# Mutating a nanobody against a SEC-C domain-containing protein

The target was a SEC-C domain-containing protein from Eubacteriales.

Target sequence: MNNFVDSIVEVDMSYFADWNKEIEQVTANGQSNQFVKDYYRLEQQAYDRILKSYPDVQLSGKFTDIQDKLGFAGESAIFLGFLEGINPCLTSELDLDSLGDDSVLDLQIDFAKLLYNMYDAKANWLYDLDSWQNVFSDAEHKEIAKKFRTDHIAVSNKIGRNDPCPCGSGKKYKACCGKN

Starting nanobody, numbered sequentially along the chain: QVQLVETGGGLVQPGGSLRLSCTASGFDLSDFSLRWVRQAPGKGLEWLSGINPVNDSITYADSVKGRFTISRDNAKNTLYLQMNSLQPDDTAVYFCAADPFPGFGKPQSLGSMDYWGQGTQVTVSS

Co-folded model of the target and the binder:
């Protein structure tokens, strides 16, 4: 949504900017939102398709062809949301704000990192997909889960800047007791 | 205006039980990733349990599995944490949090999107 109603000139926005606008509207509204439900459904469907195609994962080609293959036809903003989520797990990260219909994608996925990041995100609707069995044995899957748990034991003893302040003020640590 | 309010904390003897409540206003909990976290004195946050909006999937940290139960009452817009077999190491401030875009699809550009309560103190002491 364009927020510059006084402007004579509308600015064309990238699909990634469209995605960010939609997310801002959801968080500002604070209400149940079909957009959020559609995102989760399409996200889960896309990962399931990718995992089912393993080891013959073919995600190189025209932006619109990859978009359609993964089930995001007509949903370019949501597709950019999906790309943002997987981007840290790609061997070559995308410049999300530059992507449009004329772009060429080559999505080469580090599946061990993908699974690890799904645990980090608490995304059990993704890391529990049955189709993971095409990629990892049960033992390999459990080893990645164990690595995540072990790494996060070491981190849980630190107060993060965006955590609630331990003084009970309701403010973030960086804006309260962590302030310099 | 969006708000989360935790209640139900207090002093309890080892082995005792408490039920925490987290009531939301200004948004519908059923569409959010919901979680309980705690912060022991001088320590960082420890995630305990969560309900995700996809099929209401529930997860627990190993440290509380079998002792704590998360649940939600959509009609009251309230999240619960039933805590049994409490031990002195469970002493902490307990927070509820709600996240409209939990986990893997979370937009990095939105920063701190989480809604947090102010917390409720739980003290386990003889």
């Amino acid at each position: 949504m364009n927020n510059f109603v006084d402007s004579i000139v509308e600015v064309d926005m990238s699909y990634f900017a469209d995605w960010n606008k939609e997310i801002e509207q959801v968080t500002a509204n604070g209400q149940s939102n079909q957009f959020v439900k559609d995102y989760y459904r399409l996200e889960q469907q896309a990962y399931d398709r990718i995992l089912k195609s393993y080891p013959d994962v073919q995600l190189s080609g025209k932006f619109t062809d990859i978009q359609d293959k993964l089930g995001f036809a007509g949903e370019s903003a949501i597709f950019l949301g999906f790309l943002e989520g997987i981007n840290p797990c790609l061997t070559s990260e995308l410049d999300l704000d530059s992507l449009g219909d004329d772009s060429v994608l080559d999505l080469q996925i580090d599946f061990a990192k993908l699974l690890y990041n799904m645990y980090d995100a608490k995304a059990n609707w993704l890391y529990d997909l049955d189709s993971w069995q095409n990629v990892f044995s049960d033992a390999e899957h459990k080893e990645i889960a164990k690595k995540f748990r072990t790494d996060h034991i070491a981190v849980s003893n630190k107060i993060g800047r965006n955590d609630p302040c331990p003084c009970g003020s309701g403010k973030k640590y960086k804006a309260c007791c962590g302030k310099n | 205006q969006v708000q989360l309010v935790e209640t139900g904390g207090g002093l309890v003897q080892p082995g005792g039980s408490l039920r925490l409540s987290c009531t939301a206003s200004g948004f519908d909990l059923s569409d959010f990733s919901l979680r309980w976290v705690r912060q022991a004195p001088g320590k960082g946050l420890e995630w305990l349990s969560g309900i995700n909006p996809v099929n209401d999937s529930i997860t627990y940290a190993d440290s509380v599995k079998g002792r704590f139960t998360i649940s939600r009452d959509n009609a009251k817009n309230t999240l619960y944490l039933q805590m049994n077999s409490l031990q002195p190491d469970d002493t902490a401030v307990y927070f509820c949090a709600a996240d409209p875009f939990p986990g893997f699809g979370k937009p990095q550009s939105l920063g701190s999107m989480d809604y947090w309560g102010q917390g409720t103190q739980v003290t386990v002491s003889s």

All structures and outcomes here were computed from models of the interface, not measured.

## Step 1: F104S/L110A/Y115S

F104S/L110A/Y115S, all in CDR3, was predicted to be harmless but no improvement, so the starting design remained the template. Binder F104 had sat among target Y47, G85, L114, N117, M118 and L126; serine instead hydrogen-bonded to target E43. The other mutations gave up contacts with target I23 and T27. The nanobody shifted, and its K106 gained a salt bridge to target E84, so new polar contacts may have offset the lost packing.

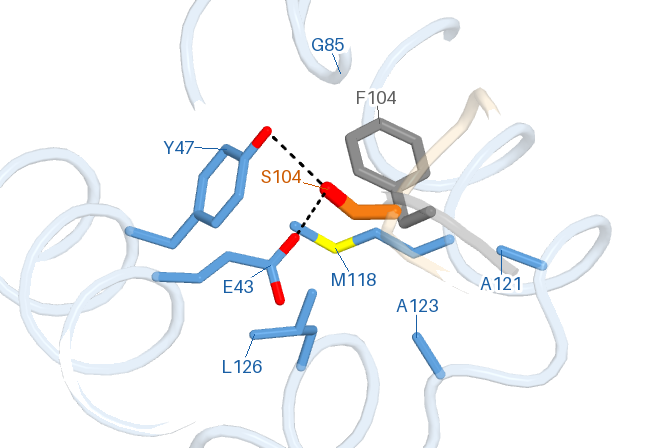
F104S, with the old side chain gray, the new one orange, and target residues including E43, Y47 and M118 blue. Here and below, any dashes link polar atoms that lie close in one sampled model; a bond that most other predictions lack is treated as absent in the text.

## Step 2: G103I/P107G

G103I/P107G left predicted affinity about the same and was not kept. Isoleucine reached target W19 and I23, while binder position 107 lost only glancing contacts. The pose moved, adding a hydrogen bond to target Y40 but breaking CDR1 contacts with target G30 and S32. Gains and losses seemed to cancel.

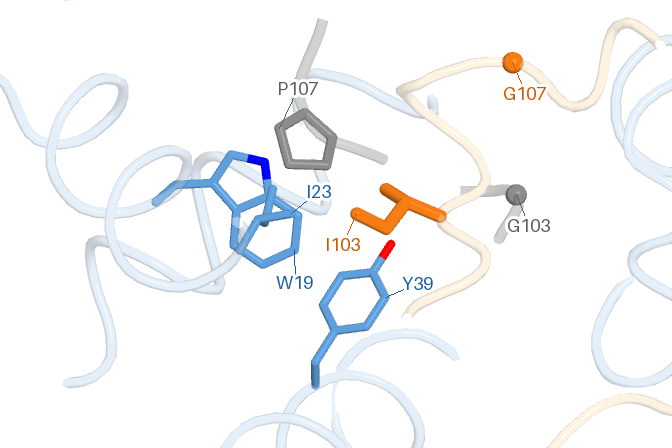
G103I/P107G near target W19, I23 and Y39, with the old binder laid onto the new pose.

## Step 3: N52V/S57T/S112Q

N52V/S57T/S112Q underperformed the template in silico. In CDR2, N52 had hydrogen-bonded to target K122 and N124, and S57 to the same N124; binder S112 had only grazed the target. The variant could not be placed reliably. Two β-branched side chains may have fitted this patch poorly, but no single mutation could be blamed.

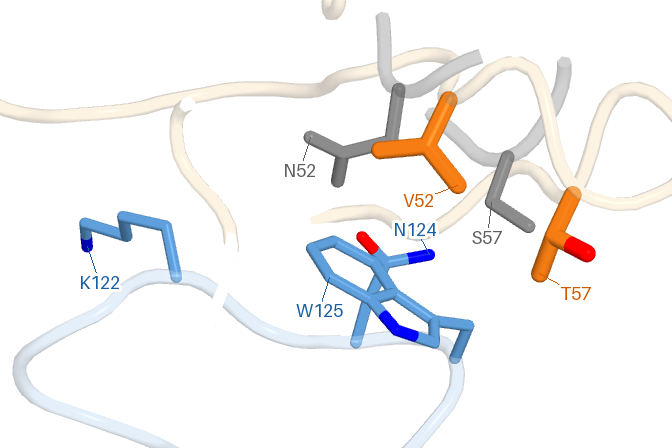
N52V/S57T beside target K122, N124 and W125.

## Step 4: N52H/G103V

The predicted effect of N52H/G103V was positive, and this variant became the template. Histidine traded the asparagine's hydrogen bonds for one to target Y40 and lay against both Y40 and W125, so the original bonds appeared dispensable. Binder V103 added packing against target W19. A ring against aromatics and a small hydrophobe on tryptophan both made chemical sense, though their contributions were not separated.

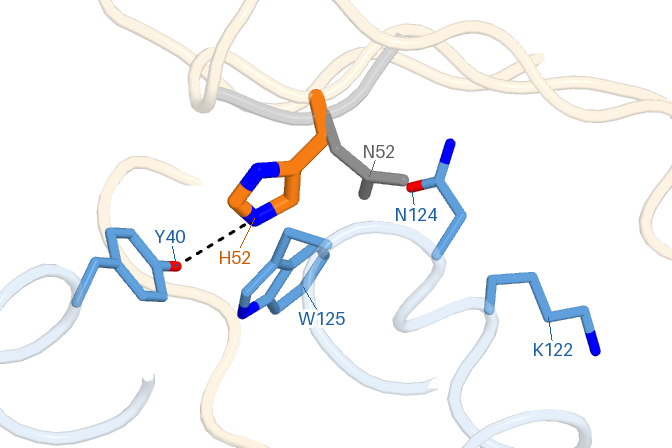
N52H among target Y40, K122, N124 and W125.

## Step 5: F104T/G105A

With F104T/G105A, the nanobody was less likely to bind, by the model. Threonine replaced the ring that had filled the pocket around target Y47, M118 and L126, and alanine added a methyl where glycine had skimmed target E84 and G85. No dependable pose emerged. Since serine at 104 had been tolerated in a shifted pose, losing the ring may not have been the whole explanation.

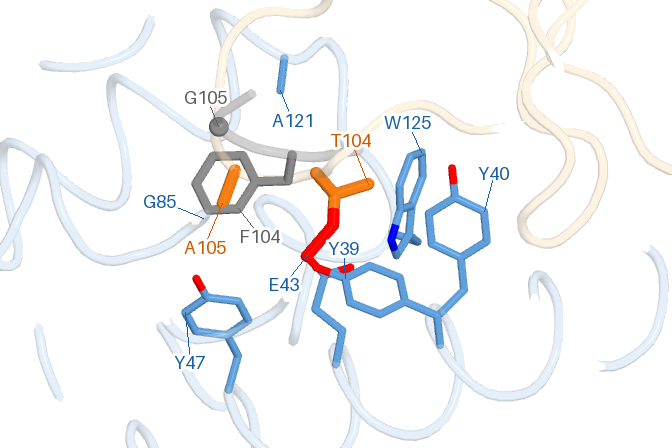
F104T/G105A with target residues including E43, Y47 and G85.

## Step 6: I58N/P100W/S112W

I58N/P100W/S112W was predicted to be harmful. Binder I58 had brushed target N124, binder P100 had lightly met target V26, Q31 and V36, and binder S112 had no lasting partner. With so little contact to lose, crowding by the tryptophans or a changed CDR3 shape seemed plausible, but the pose was too uncertain to tell.

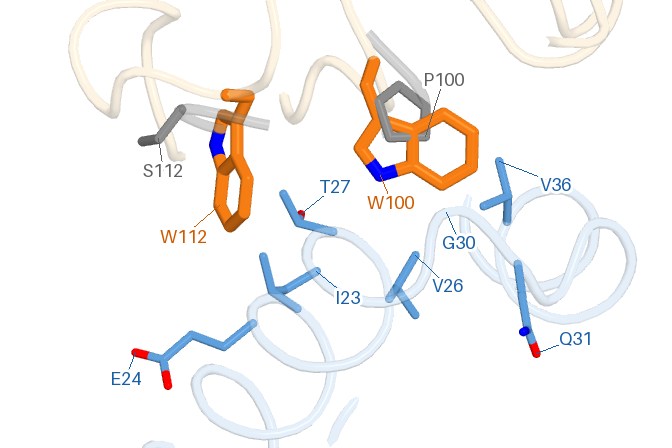
P100W/S112W with target residues including V26, Q31 and V36.

## Step 7: F32Y/F104P

Predicted affinity was far lower for F32Y/F104P. Binder F32, in CDR1, had rested on target G30 and Q31, and binder F104 had occupied the target's Y47 pocket. The model found no convincing placement. Proline removes the aromatic ring and also restricts the backbone, which made it the likelier culprit.

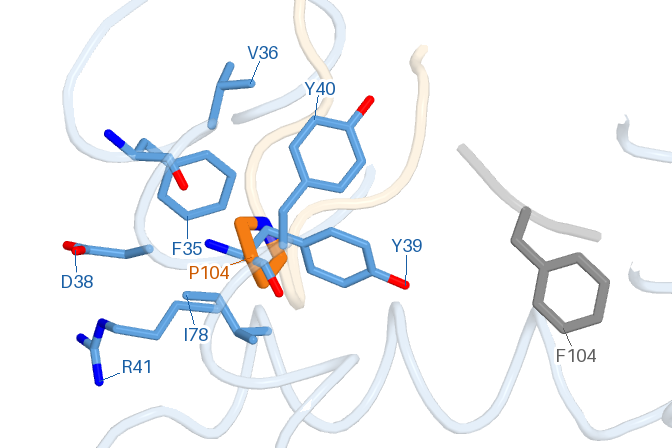
F104P with target residues including F35, Y39 and Y40, the variant laid onto the earlier design's pose.

## Step 8: F101M/F104K

F101M/F104K underperformed by a wide margin in silico. Binder F101 had nestled among W19, I23, V26, F35, V36, Y39 and Y40 on the target's helices, so both embedded CDR3 rings went at once. The new pose was unreliable, but flexible methionine probably filled that site less well, and lysine's charge would suit the largely nonpolar Y47 pocket poorly.

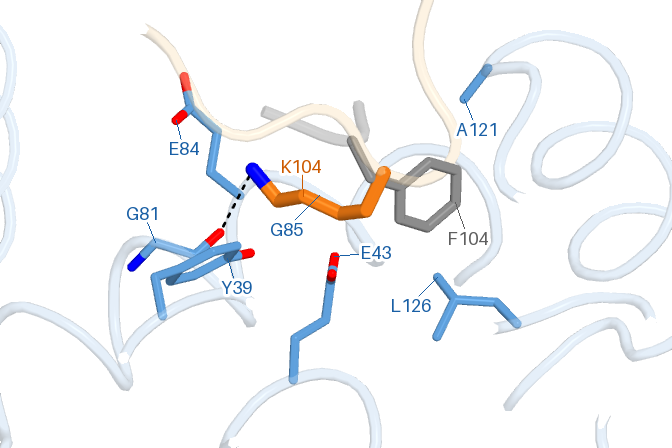
F104K with target residues including E43, E84 and L126.

## Step 9: F32D/K106R

F32D/K106R outperformed the template in silico and replaced it. Aspartate exchanged packing on target G30 and Q31 for a hydrogen bond to the backbone of target S32, and neighbouring binder D31 gained a salt bridge with target K37. Arginine kept the lysine's target contacts: a hydrogen bond to N20, packing on I23 and E84, and the E84 salt bridge. The visible changes thus centred on CDR1, although neither mutation was tested alone.

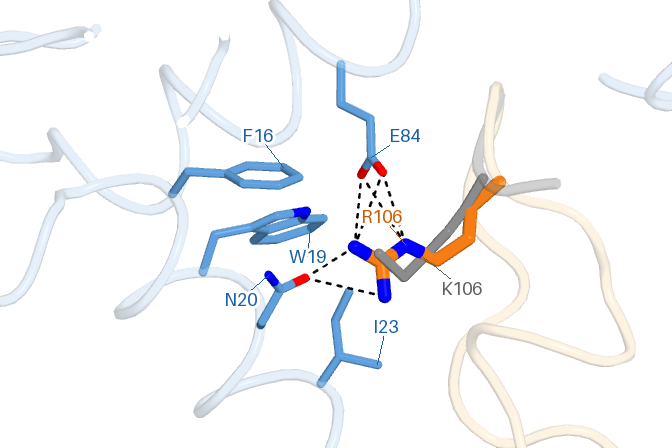
K106R near target N20, I23 and E84.

## Step 10: N55F/P100V/S109D

N55F/P100V/S109D was predicted to be helpful and was carried forward. Binder N55 had made no stable contact, whereas phenylalanine lay against target Y40, Q44 and W125. Valine kept most of the proline's packing, on target V26, G30 and Q31. Aspartate came close to the like-charged target D163, and binder D32 and H52 lost their hydrogen bonds. The enlarged aromatic cluster may have outweighed those costs.

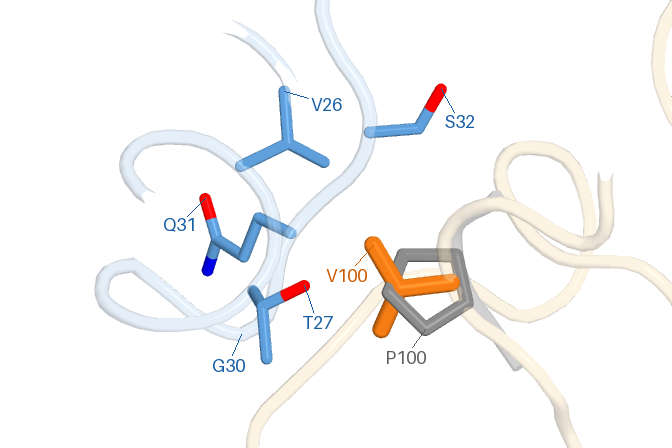
P100V beside target V26, G30, Q31 and S32.

## Step 11: V54D/S112Y

V54D/S112Y had a strongly negative predicted effect. Binder V54 had packed against target K37 and Y40; aspartate stayed on Y40 and formed a salt bridge with K37. Tyrosine at 112, like serine, found no steady partner, and hydrogen bonds to target G30 and S32 disappeared elsewhere. Stripping water from a carboxylate beside an aromatic ring may have cost more than the salt bridge returned.

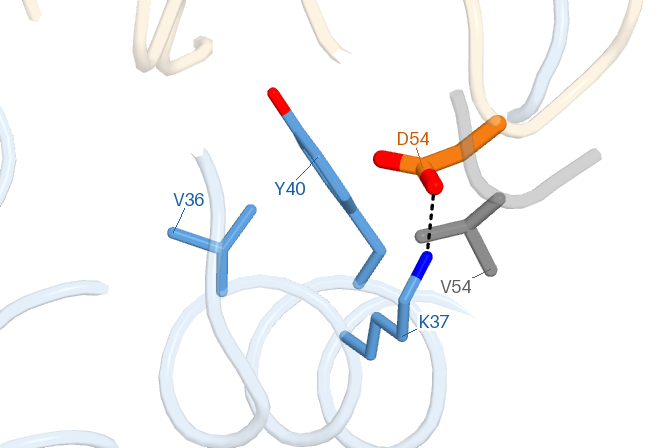
V54D next to target V36, K37 and Y40.

## Step 12: V100T/R106M

By the model, V100T/R106M was far less likely to bind. Threonine, valine's shape with a hydroxyl, only skimmed target T27 and Q31 where valine had packed on V26, G30 and Q31. Methionine still touched target E84 but lost the salt bridge, the N20 hydrogen bond and the I23 contact. Either added polarity at 100 or lost charge at 106 could have been responsible.

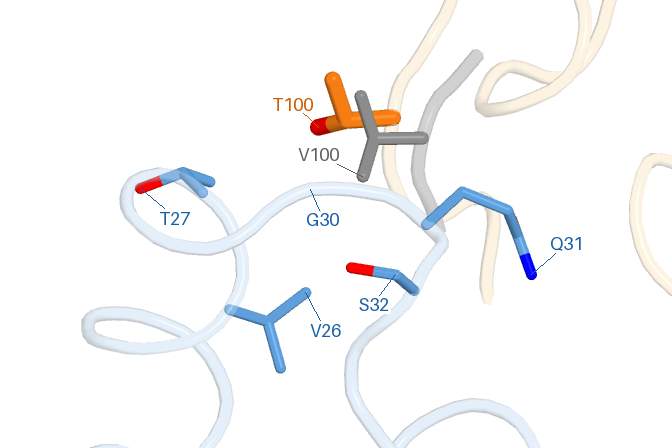
V100T beside target V26, T27, G30 and Q31.

## Step 13: S33F/P102A

Predicted affinity was higher with S33F/P102A, which became the template. Binder S33 had no regular partner, but phenylalanine reached target W125, already contacted by binder H52 and F55. Alanine preserved the proline's backbone hydrogen bond to target Y40, and hydrogen bonds appeared from binder K43 and D109 to target N157 and N162, respectively. The extra aromatic packing was a plausible cause, though a freer CDR3 may have helped too.

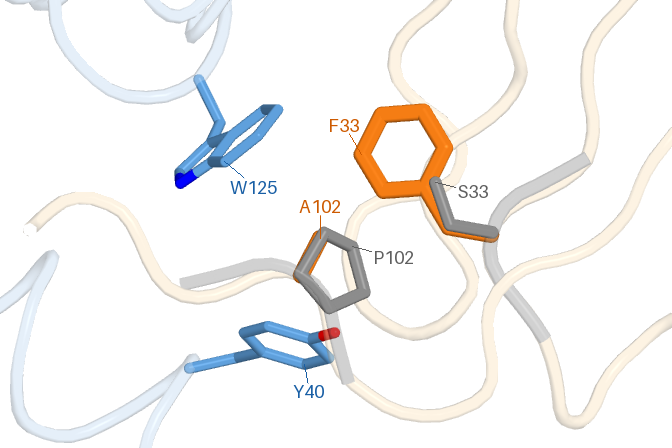
S33F/P102A with target Y40 and W125.

## Step 14: A102D/G105D

A102D/G105D was predicted to be very harmful. Binder A102 had bonded to target Y40 through its backbone, and binder G105 had lain close to target E84 and G85. No trustworthy pose resulted. Carboxylates beside the loop's two embedded rings would be costly to bury, and the one at 105 may also have been repelled by E84.

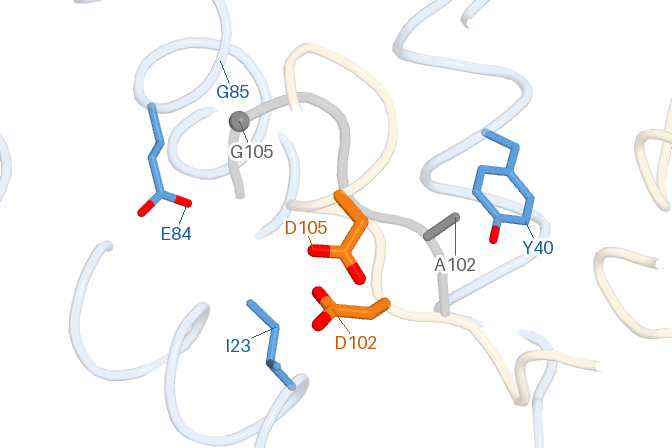
A102D/G105D near target I23, Y40, E84 and G85, the variant laid onto the earlier design's pose.

## Step 15: F104P/G111Y

F104P/G111Y fell far below the template in silico. Proline touched only target E43, giving up the Y47 pocket and a backbone hydrogen bond to target Y39. Tyrosine, for all its bulk, merely grazed target N162. The nanobody shifted, and its Q39 and K43 lost hold of target P164 and N157. Together with step 7, this suggested that proline suited position 104 poorly.

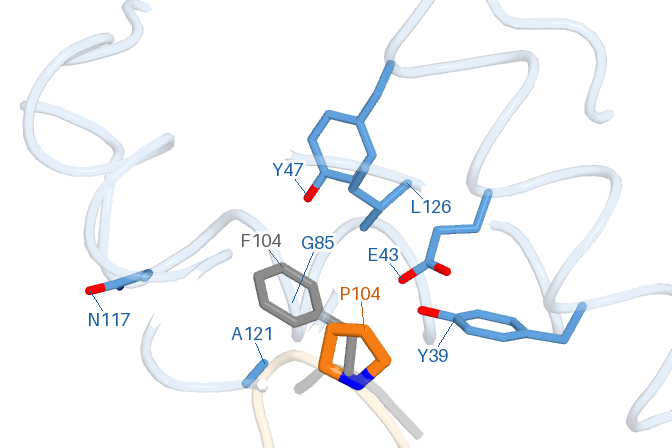
F104P with target residues including Y39, E43 and Y47.

## Step 16: V100H/V103Y/D109N

For V100H/V103Y/D109N, the predicted effect was negative. Histidine gained hydrogen bonds to target G30 and S32, and tyrosine kept target W19 while adding Y39 and a hydrogen bond to E84. However, binder positions 100 and 101 both came off target V26. Asparagine removed the like charge near target D163 but also lost the N162 hydrogen bond. The larger side chains may have disturbed packing worth more than their new bonds.

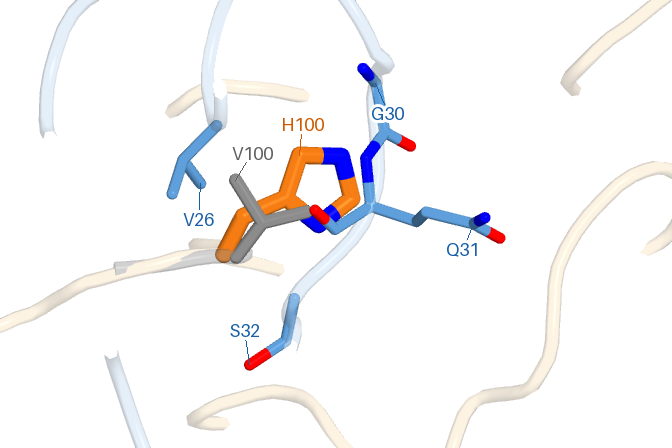
V100H beside target V26, G30, Q31 and S32.

## Step 17: I58S/D109H/Y115M

I58S/D109H/Y115M lowered predicted affinity. Each position lost a hydrogen bond to the target: 58 to N124, 109 to N162, and 115 to the G30 backbone. Binder Q39 and K43 also let go of target P164 and N157. New contacts with target Y127 and T27 apparently did not compensate.

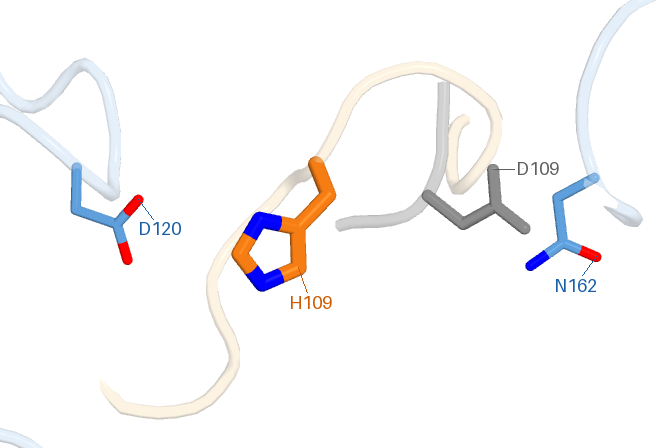
D109H with target D120 and N162.

## The resulting design

The best design was the template from step 13, carrying F32D/S33F/N52H/N55F/P100V/P102A/G103V/K106R/S109D. It far outperformed the starting nanobody in silico, and its interface was predicted with confidence.

Its sequence: QVQLVETGGGLVQPGGSLRLSCTASGFDLSDDFLRWVRQAPGKGLEWLSGIHPVFDSITYADSVKGRFTISRDNAKNTLYLQMNSLQPDDTAVYFCAADVFAVFGRPQDLGSMDYWGQGTQVTVSS

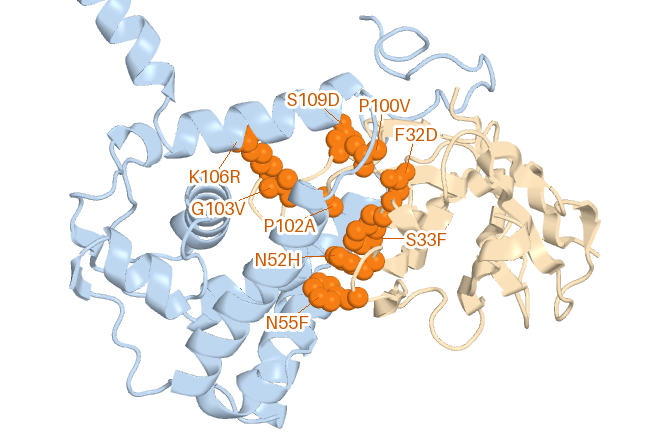
The whole final complex, with the target pale blue, the binder pale orange and side chains that differ from the start as orange spheres.

## What this target wants from a binder

Mutations always came in groups, so preferences at single positions are inferences. In CDR3, the predictions favored phenylalanine at 101, against target W19, I23 and Y39, and at 104, in the pocket lined by Y47, M118 and L126. Around these they favored compact nonpolar residues at 100, 102 and 103, glycine at 105, and a positive charge at 106 facing target E84.

In CDR1 and CDR2, they favored rings at 33, 52 and 55 gathered on target W125 and Y40, with valine at 54. The favored rim was polar: binder D31 paired with target K37, D109 with target N162, and Y115 with the target G30 backbone. Framework L45 and F95 supplied nonpolar contact with target P164.

The predictions disfavored variants with proline, lysine or threonine at 104, aspartate at 54, 102 or 105, methionine at 106, bulky or polar residues at 100, or larger residues at 112. An added salt bridge or hydrogen bond did not ensure higher predicted affinity when existing packing was lost along with it.